# Fitting an antibody Fv to a plant C2 domain

The binder covers a face of beta strands and a neighbouring helical stretch on a C2 domain-containing protein from flowering plants (Mesangiospermae). On this surface, prolines, tyrosines and aliphatic side chains lie among charged glutamates and lysines. None of these binders has been made or assayed; their structures and binding outcomes are all computed.

Target sequence: MPQGKLQVVLVSAKGLENTDFLCNMDPYVLLTCRTQEQKSSVASGKGSEPEWNEDFIFNISEGASELALKIMDSDAGSQDDFVGEVAIPLEPVFIERNIPLTPYTVVKDGEYRGEIKFGLTFTPEERESRDFEVEESFGGWKQSSYTD

Starting Fv: VH: QVQLVQSGGEVKKPGASVKVSCKASGYTLTTGHVSWVRQAPGQGLEWMGWISPAWEEANYEQKFQGRVTMTTDTSTGTAYMELRSLTSDDTAVYYCAREIVNASYAVPVIYLGVWGQGTTVTVSS VL: DIQLTQSPDSLAVSLGERATINCKSSQSRSSKRYLGINLAWYQQKPGQPPKLLIYWAKKRASGVPDRFSGSGSGTDFTLTISSLQAEDVAVYYCQQHYLGKMTFGGGTKVDIK

Co-folded model of the target and the binder:
Amino acid sequence: MPQGKLQVVLVSAKGLENTDFLCNMDPYVLLTCRTQEQKSSVASGKGSEPEWNEDFIFNISEGASELALKIMDSDAGSQDDFVGEVAIPLEPVFIERNIPLTPYTVVKDGEYRGEIKFGLTFTPEERESRDFEVEESFGGWKQSSYTD
Amino acid sequence: QVQLVQSGGEVKKPGASVKVSCKASGYTLTTGHVSWVRQAPGQGLEWMGWISPAWEEANYEQKFQGRVTMTTDTSTGTAYMELRSLTSDDTAVYYCAREIVNASYAVPVIYLGVWGQGTTVTVSS
Amino acid sequence: DIQLTQSPDSLAVSLGERATINCKSSQSRSSKRYLGINLAWYQQKPGQPPKLLIYWAKKRASGVPDRFSGSGSGTDFTLTISSLQAEDVAVYYCQQHYLGKMTFGGGTKVDIK
Repeated sequence: MPQGKLQVVLVSAKGLENTDFLCNMDPYVLLTCRTQEQKSSVASGKGSEPEWNEDFIFNISEGASELALKIMDSDAGSQDDFVGEVAIPLEPVFIERNIPLTPYTVVKDGEYRGEIKFGLTFTPEERESRDFEVEESFGGWKQSSYTD
Repeated sequence: QVQLVQSGGEVKKPGASVKVSCKASGYTLTTGHVSWVRQAPGQGLEWMGWISPAWEEANYEQKFQGRVTMTTDTSTGTAYMELRSLTSDDTAVYYCAREIVNASYAVPVIYLGVWGQGTTVTVSS
Repeated sequence: DIQLTQSPDSLAVSLGERATINCKSSQSRSSKRYLGINLAWYQQKPGQPPKLLIYWAKKRASGVPDRFSGSGSGTDFTLTISSLQAEDVAVYYCQQHYLGKMTFGGGTKVDIK
């Protein structure tokens, strides 16, 4: 597992469909890598096509294998609603160093809930060797909609 | 239950274009990311590219770059693939396929769990 | 670009016997975990579209019988049919995904001997 800095460039989302609402939502994103959690601004008044254009930096150490994004709808005076989520493996960016802006499918309850666009850049620390690989069992698959 | 229903087979002459449609039945808005895969008679599967319906952005396999256009109409849940400047080498069954809808690893197109029935395109002089 | 080499091109196996299909990936820079996560197997019967059989190298898709199993290490992956049935006559394809690009193997036709 490499060590270094992971930069996430969170740009925008489209098609964030909440069929239970007739009015615009105020989406924000919770980004999680292992024990680190960061929160985007709230995209007020943007509805299903929020724009954030925000950067997030995570410290990468042993055990960091995926990035999870959880999209929430902010509601003053009541509990925020869950819109959908995406999780991706990080190994490609550890190898390729830069993954350009890519649209990722947002899922809730086993259903498509739009797409979220972000990019990844990994800046390694010079003391980490990529020649060693930790053997792990296959797994980590889950259905985000129903199991949560 | 979601099914992908493709347009009917077509016979084309060399130099023409073909446009194949792929519609999600029983669900009005979403097919997720859609891949197009073709199969020449007696041959294997060949990935042509995929499209994001939200941005209508496509990623084409290099072989098809410049000859293929993939589009979507999210209001009808329909994806389209147009292949231009046809030759006899383009005779094949064309499939649309979409990813399994789950978020464990949101790398699009990794798991093609729902496939259309295929559209036979025959290019003959 | 990733290339997937399947072997053999075809095989004939007696009913109830084991069928073994191999798939080799040209991608060597990734860990064996990541290569396995991105490897899938499809079954295609004559006149039908492909059907997802195995994903993550060894996880059976819903409704796939226990006689199908996947395995693999590094760049070498295997699909095994432990006891071939008549309905298993098909062409089998491996598929690997990397950074938005998808590659299929050339296919392996399985027939009854």

Binder residues are marked HC for the heavy chain or LC for the light chain, and unmarked residues belong to the target. Numbering is sequential along each chain and follows no antibody scheme.

At the start, CDR-H2 sets HC Trp55 against the strands around Lys14 and Glu115, while HC Glu57 forms a salt bridge with Lys117. CDR-H1 meets Tyr112 and Glu115, CDR-H3 reaches residues including Val86, Tyr104 and Thr105, and the light chain covers the helical stretch from Glu91 to Glu96. Each round is compared with the baseline, the best design up to that point.

## Round 1: HC Gly32Asn, HC Ser52Gly and HC Glu57Leu

What happens when CDR-H1 gains an asparagine and CDR-H2 gives up two polar side chains?

Prediction: Predicted binding is essentially unchanged, and the starting design remains the baseline. HC Asn32 rests against Tyr112, which the glycine only grazed, and HC Leu57 meets Pro103. In exchange, the salt bridge to Lys117 disappears, along with the hydrogen bond from HC Ser52 to Glu115. The new packing may roughly offset the lost polar interactions.

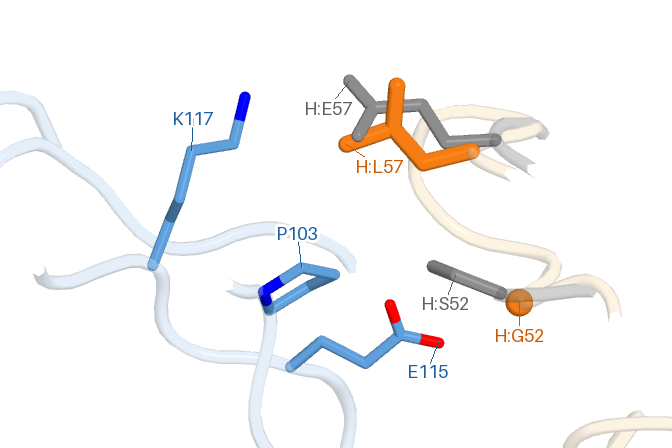
HC Ser52Gly and HC Glu57Leu beside target Pro103, Glu115 and Lys117, with old side chains in gray, new ones in orange and target residues in blue. Only one of the repeated predictions is pictured each time, with dashes for its possible hydrogen bonds; the discussion ignores those that don't recur across predictions.

## Round 2: HC Glu57Asp, HC Ser104Phe and HC Pro108Tyr

How does the design respond to a shorter acid in CDR-H2 and two new aromatic rings in CDR-H3?

Prediction: Predicted affinity rises, and all three mutations enter the baseline. HC Pro108 lay against Tyr104. In a shifted pose, HC Tyr108 also reaches Val86, Ile88 and Thr105, hydrogen-bonds to the Thr105 backbone and pairs its own backbone with that of Ala87. HC Asp57 preserves the salt bridge to Lys117, while HC Phe104 finds no lasting partner. The tyrosine, offering both a broad ring and a hydroxyl, is the likeliest contributor, although it is not tested alone.

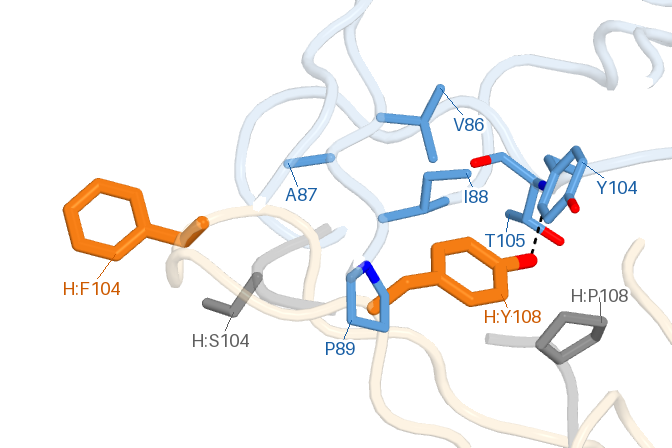
HC Pro108Tyr and HC Ser104Phe with target Val86 to Pro89, Tyr104 and Thr105, the old binder laid onto the new pose.

## Round 3: LC Ser30Gly

Does removing a small CDR-L1 side chain matter?

Prediction: Predicted affinity holds level, so the serine stays. Serine and glycine both merely brush Glu91 and Ile95, which suggests that there is little interaction here to lose.

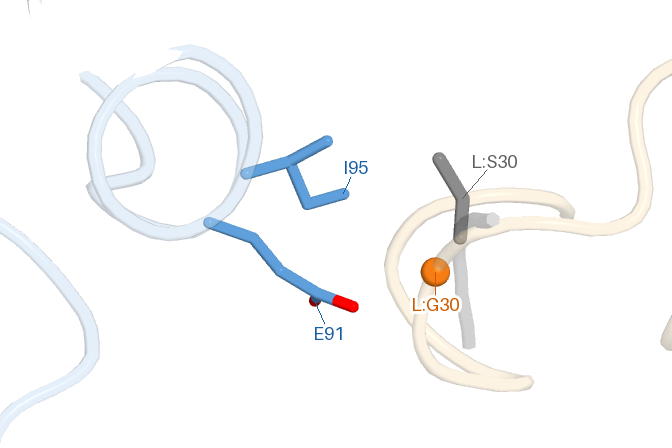
LC Ser30Gly near target Glu91 and Ile95.

## Round 4: HC Trp55Phe

What does a smaller aromatic ring do in CDR-H2?

Prediction: The design is predicted to bind more tightly and becomes the baseline. Like the tryptophan, HC Phe55 lies against Ala13, Lys14, Pro103, Glu115 and Lys117, but it trades Ser12 for Ile116. As the only mutation, it accounts for the gain. The contacts differ too little to show why, though a compact ring may settle more easily among the proline and the hydrocarbon stems of the charged residues.

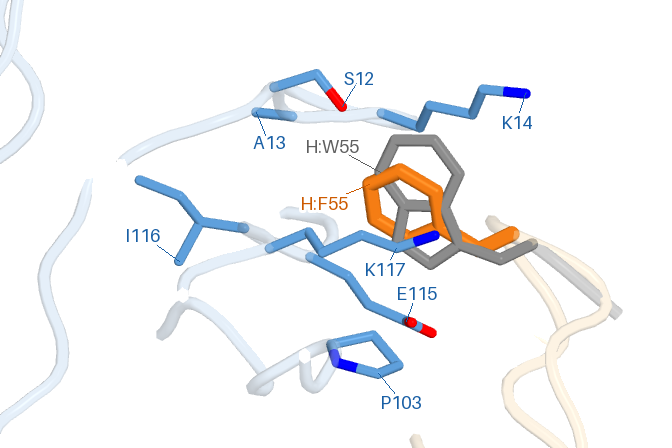
HC Trp55Phe among target Ser12 to Lys14, Pro103 and Glu115 to Lys117.

## Round 5: HC Val107Ile and LC Tyr98Leu

What follows from lengthening a CDR-H3 valine while making a CDR-L3 tyrosine aliphatic?

Prediction: There is no clear change in predicted binding, and neither mutation is kept. HC Ile107 loses the valine's contact with Pro89 and only skims Ala87. LC Leu98 cannot supply the tyrosine's hydrogen bond to Glu96 and leans on Pro92 instead. The pose moves and LC Arg33 gains a salt bridge with Glu66, so gains and losses may cancel.

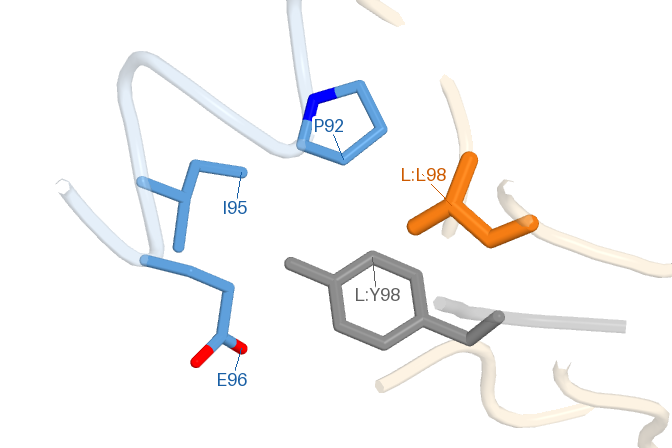
LC Tyr98Leu with target Pro92, Ile95 and Glu96.

## Round 6: HC Thr31Leu and HC Ala54His

How do larger side chains in CDR-H1 and CDR-H2 fare?

Prediction: The modelled interface improves, and both mutations are carried forward. HC His54 keeps the alanine's contacts with Lys14 and Glu115, including the backbone hydrogen bond to Glu115, and extends to Gly15 and Tyr112. Nearby, HC His33 gains contacts with Thr105 and Glu115. HC Thr31 scarcely met Tyr112, and the leucine has no stable contact. The new histidine probably helps by covering surface that a methyl group cannot reach, but the two mutations are not separated.

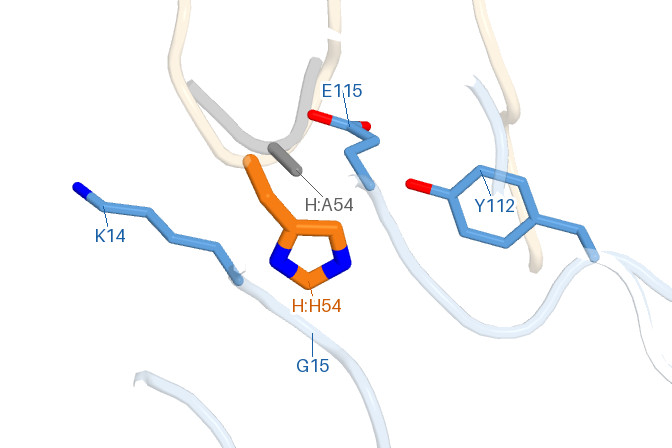
HC Ala54His beside target Lys14, Gly15, Tyr112 and Glu115.

## Round 7: HC Ala103Pro

What is the effect of a proline in CDR-H3?

Prediction: Predicted affinity stays about the same, and the baseline keeps its alanine. That residue just grazes target Val107, and the proline just grazes Gly110. Proline restricts the backbone, but any stiffening brings no evident benefit at this marginal position.

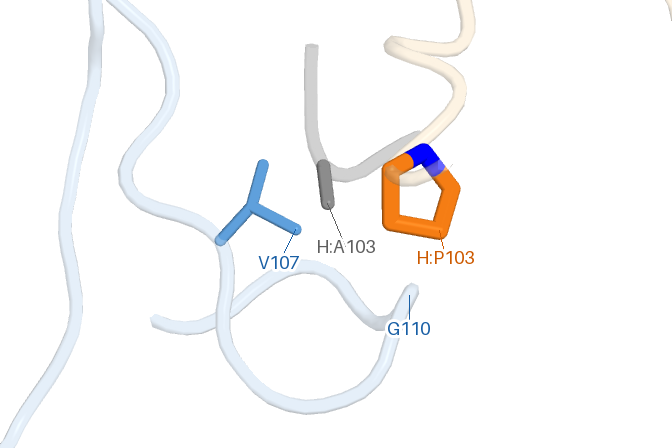
HC Ala103Pro near target Val107 and Gly110.

## Round 8: HC His33Ile and HC Glu99Pro

What if two polar heavy-chain residues become nonpolar?

Prediction: Predicted affinity falls, and both mutations are dropped. HC His33 hydrogen-bonded to Thr105 and the Pro103 backbone while resting against Thr105 and Glu115. The isoleucine makes only glancing contact. HC Pro99 also loses the glutamate's hydrogen bond to Thr105. Removing these bonds without adding close packing in their place is a plausible cause, and either mutation could contribute.

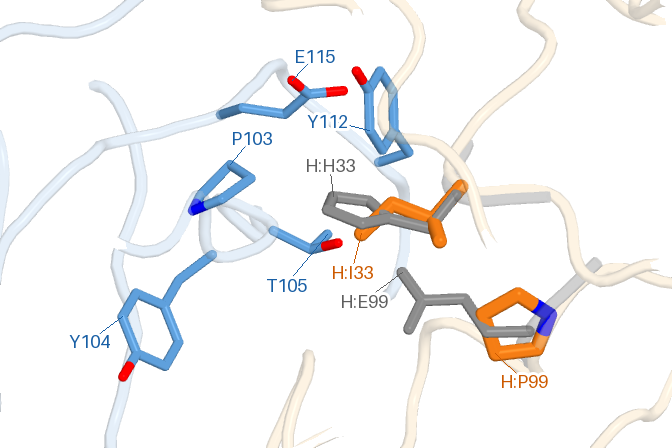
HC His33Ile and HC Glu99Pro with target Pro103 to Thr105, Tyr112 and Glu115.

## Round 9: HC Val107Pro, LC Arg29Leu and LC Ser31Leu

How does a CDR-H3 proline combine with two leucines in CDR-L1?

Prediction: The modelled interface is about as good as before, so the baseline stands. The pose shifts, and HC Pro107 meets Thr102 and Tyr104 where the valine met Ile88 and Tyr104. LC Leu29 lets go of Ile95, while LC Leu31 takes up that contact and forfeits the serine's hydrogen bonds to Glu91. The interactions appear to be redistributed with little net effect.

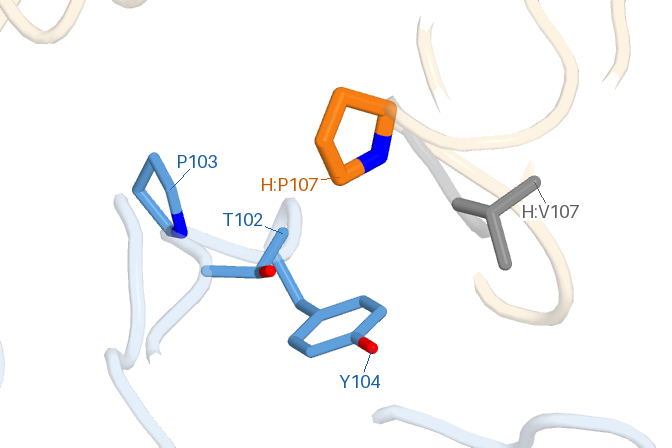
HC Val107Pro with target Thr102, Pro103 and Tyr104, the old binder superimposed on the new pose.

## Round 10: HC Val107Pro, LC Arg29Leu and LC Tyr34Ile

What if the same first two mutations come with an isoleucine in place of a CDR-L1 tyrosine?

Prediction: Predicted binding is again about unchanged, and nothing is adopted. HC Pro107 and LC Leu29 behave as in the previous round. LC Tyr34 spanned Pro89, Glu91 and Pro92, whereas the isoleucine keeps Pro89 and hydrogen-bonds to Glu91 through its backbone. In the altered pose, LC Ser31 loses its bonds to Glu91, but HC Tyr108 reaches Pro89 and Pro92, perhaps compensating.

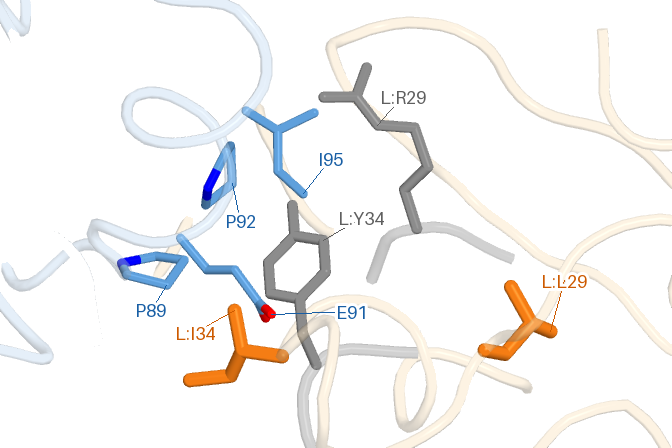
LC Tyr34Ile and LC Arg29Leu beside target Pro89, Glu91, Pro92 and Ile95.

## Round 11: HC Ser52His, LC Ser30Thr and LC Lys32His

What comes of enlarging two serines and exchanging a lysine for histidine?

Prediction: This variant is predicted to bind more weakly and is set aside. HC His52 keeps the serine's contact with Pro103 and adds a hydrogen bond to its backbone. LC Thr30 and LC His32 meet Ile95 and Tyr146, respectively, from positions that had little or no contact. However, HC His33 loses its own bond to Pro103, and both it and HC His54 lose packing against Glu115. The new heavy-chain ring may crowd its neighbours, although the light-chain mutations cannot be excluded.

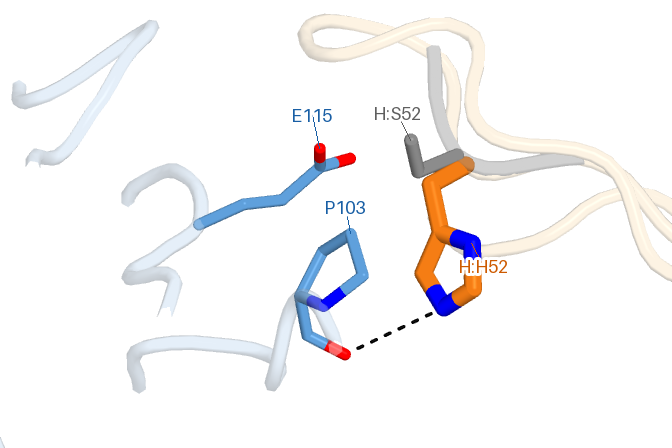
HC Ser52His with target Pro103 and Glu115.

## Round 12: HC Tyr105Trp and LC Ser31Trp

Does a new tryptophan on each chain make a difference?

Prediction: Predicted affinity hardly moves, leaving the baseline as it is. HC Tyr105 sat loosely near Glu66, Ala87 and Pro89, and in a shifted pose the tryptophan pairs its backbone with that of Ala87. LC Trp31 replaces the serine's hydrogen bonds to Glu91 with packing against Glu91 and Ile95. Contacts elsewhere both form and break, so the added bulk seems to exchange one fit for a comparable one.

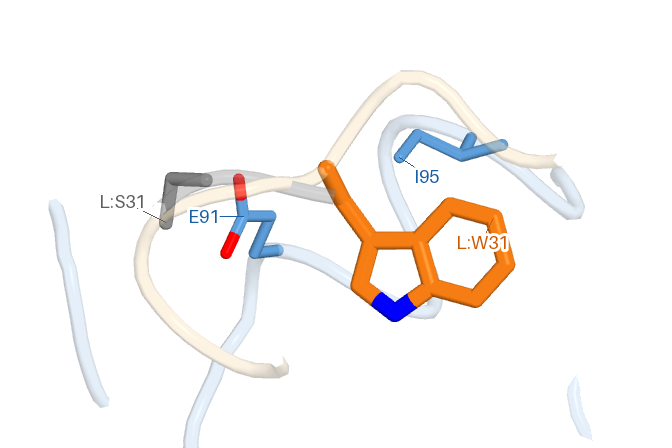
LC Ser31Trp beside target Glu91 and Ile95, with the old binder overlaid on the new pose.

## Round 13: HC His33Phe and HC Asn102Ile

How do a phenylalanine in CDR-H1 and an isoleucine in CDR-H3 affect the design?

Prediction: Predicted affinity increases, and both mutations join the baseline. HC Phe33 gives up the histidine's hydrogen bonds but lies across Pro103, Tyr104, Thr105, Tyr112 and Glu115. The pose adjusts, bringing HC Ala106 and HC Val107 against Glu66 and breaking the bond from HC Glu99 to Thr105. Neither HC Asn102 nor HC Ile102 has a persistent contact. Broad aromatic packing probably outweighs the lost bonds, though the isoleucine could act indirectly through the shape of its loop.

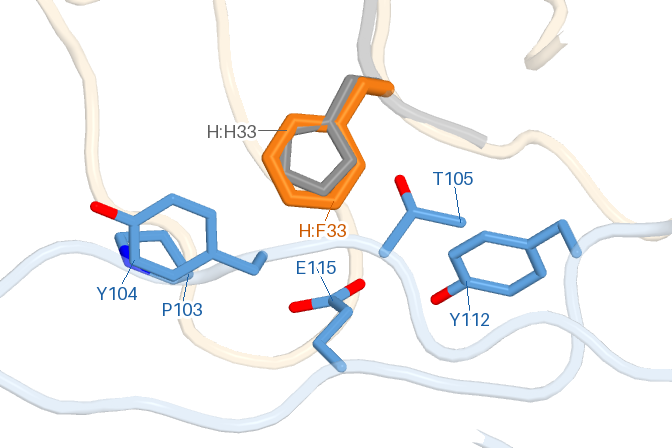
HC His33Phe against target Pro103 to Thr105, Tyr112 and Glu115.

## Round 14: LC Ser30Ile and LC Tyr34Gln

What happens when one CDR-L1 position turns hydrophobic and another more polar?

Prediction: Predicted binding remains much the same, and neither mutation is retained. The pose shifts, and LC Ile30 settles against Glu91 and Ile95, which the serine hardly reached. LC Gln34 keeps Pro89 but loses the tyrosine's contacts with Glu91 and Pro92. One position may gain about what the other gives up.

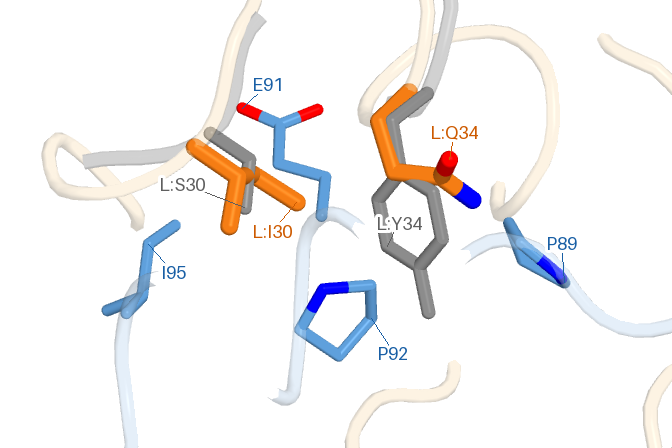
LC Tyr34Gln and LC Ser30Ile with target Pro89, Glu91, Pro92 and Ile95.

## Round 15: HC Gly32Thr and HC Phe33Ile

How does CDR-H1 fare with two adjacent beta-branched residues?

Prediction: The modelled interface deteriorates, so the baseline is kept. HC Thr32 meets Tyr112 more fully than the glycine did, but HC Ile33 only skims Pro103 and Thr105 where phenylalanine covered the whole patch. As the pose changes, HC Ala106 and HC Val107 also leave Glu66. Together with round 8, this suggests that a branched side chain cannot replace a flat ring here, although the isoleucine comes with a second mutation both times.

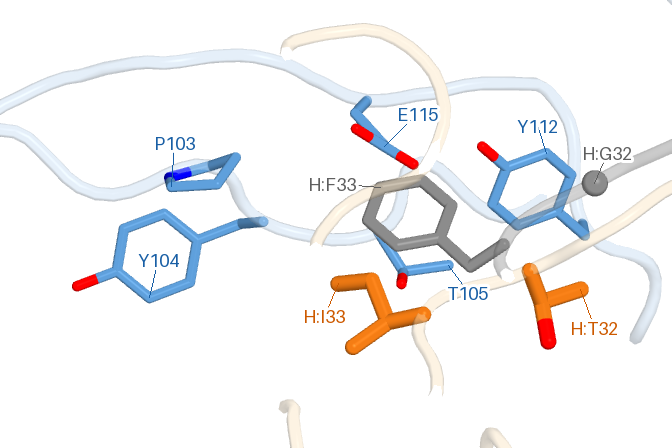
HC Phe33Ile and HC Gly32Thr near target Pro103 to Thr105, Tyr112 and Glu115.

## The resulting design

The best design overall comes from round 13 and is predicted to bind far more tightly than the start. It carries HC Thr31Leu, HC His33Phe, HC Ala54His, HC Trp55Phe, HC Glu57Asp, HC Asn102Ile, HC Ser104Phe and HC Pro108Tyr, with the original light chain.

Final Fv: VH: QVQLVQSGGEVKKPGASVKVSCKASGYTLTLGFVSWVRQAPGQGLEWMGWISPHFEDANYEQKFQGRVTMTTDTSTGTAYMELRSLTSDDTAVYYCAREIVIAFYAVYVIYLGVWGQGTTVTVSS VL: DIQLTQSPDSLAVSLGERATINCKSSQSRSSKRYLGINLAWYQQKPGQPPKLLIYWAKKRASGVPDRFSGSGSGTDFTLTISSLQAEDVAVYYCQQHYLGKMTFGGGTKVDIK

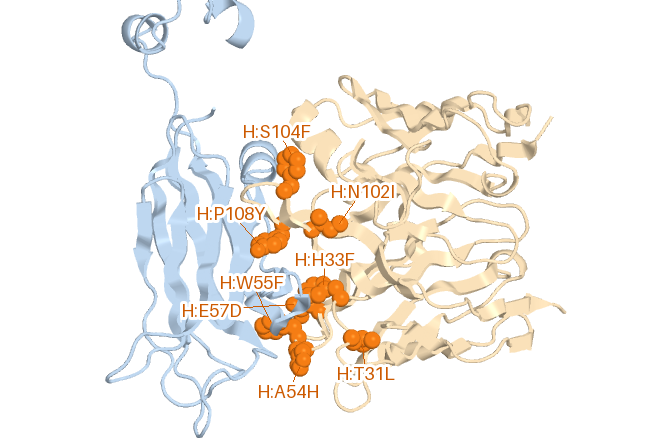
The whole final complex, with the target in pale blue, the binder in pale orange and side chains that differ from the start as orange spheres.

## What does this target want from a binder?

The predictions favor heavy-chain rings laid against the target's strands. The clearest case is HC Phe55, preferred over tryptophan among Lys14, Pro103 and Lys117. Combined mutations also support HC Phe33 across Pro103 to Thr105, HC His54 beside Lys14 and Gly15, and HC Tyr108, which in the final model hydrogen-bonds to Glu85 and pairs with the Ala87 backbone.

Around these rings, the favored design keeps a small side chain at HC Ser52 and an acid, HC Asp57, facing Lys117, although round 1 suggests that this salt bridge can be traded away. On the helical stretch, LC Ser31 and LC Tyr98 hydrogen-bond to Glu91 and Glu96, while LC Arg29, LC Tyr34 and LC Leu99 supply packing. The light chain tolerates several substitutions, but no variant containing them improves predicted binding.

The predictions argue against isoleucine at HC position 33 and, less certainly, against histidine at HC position 52 or proline at HC position 99. They favor added bulk where it covers more of the strand surface without disturbing the rings already seated there.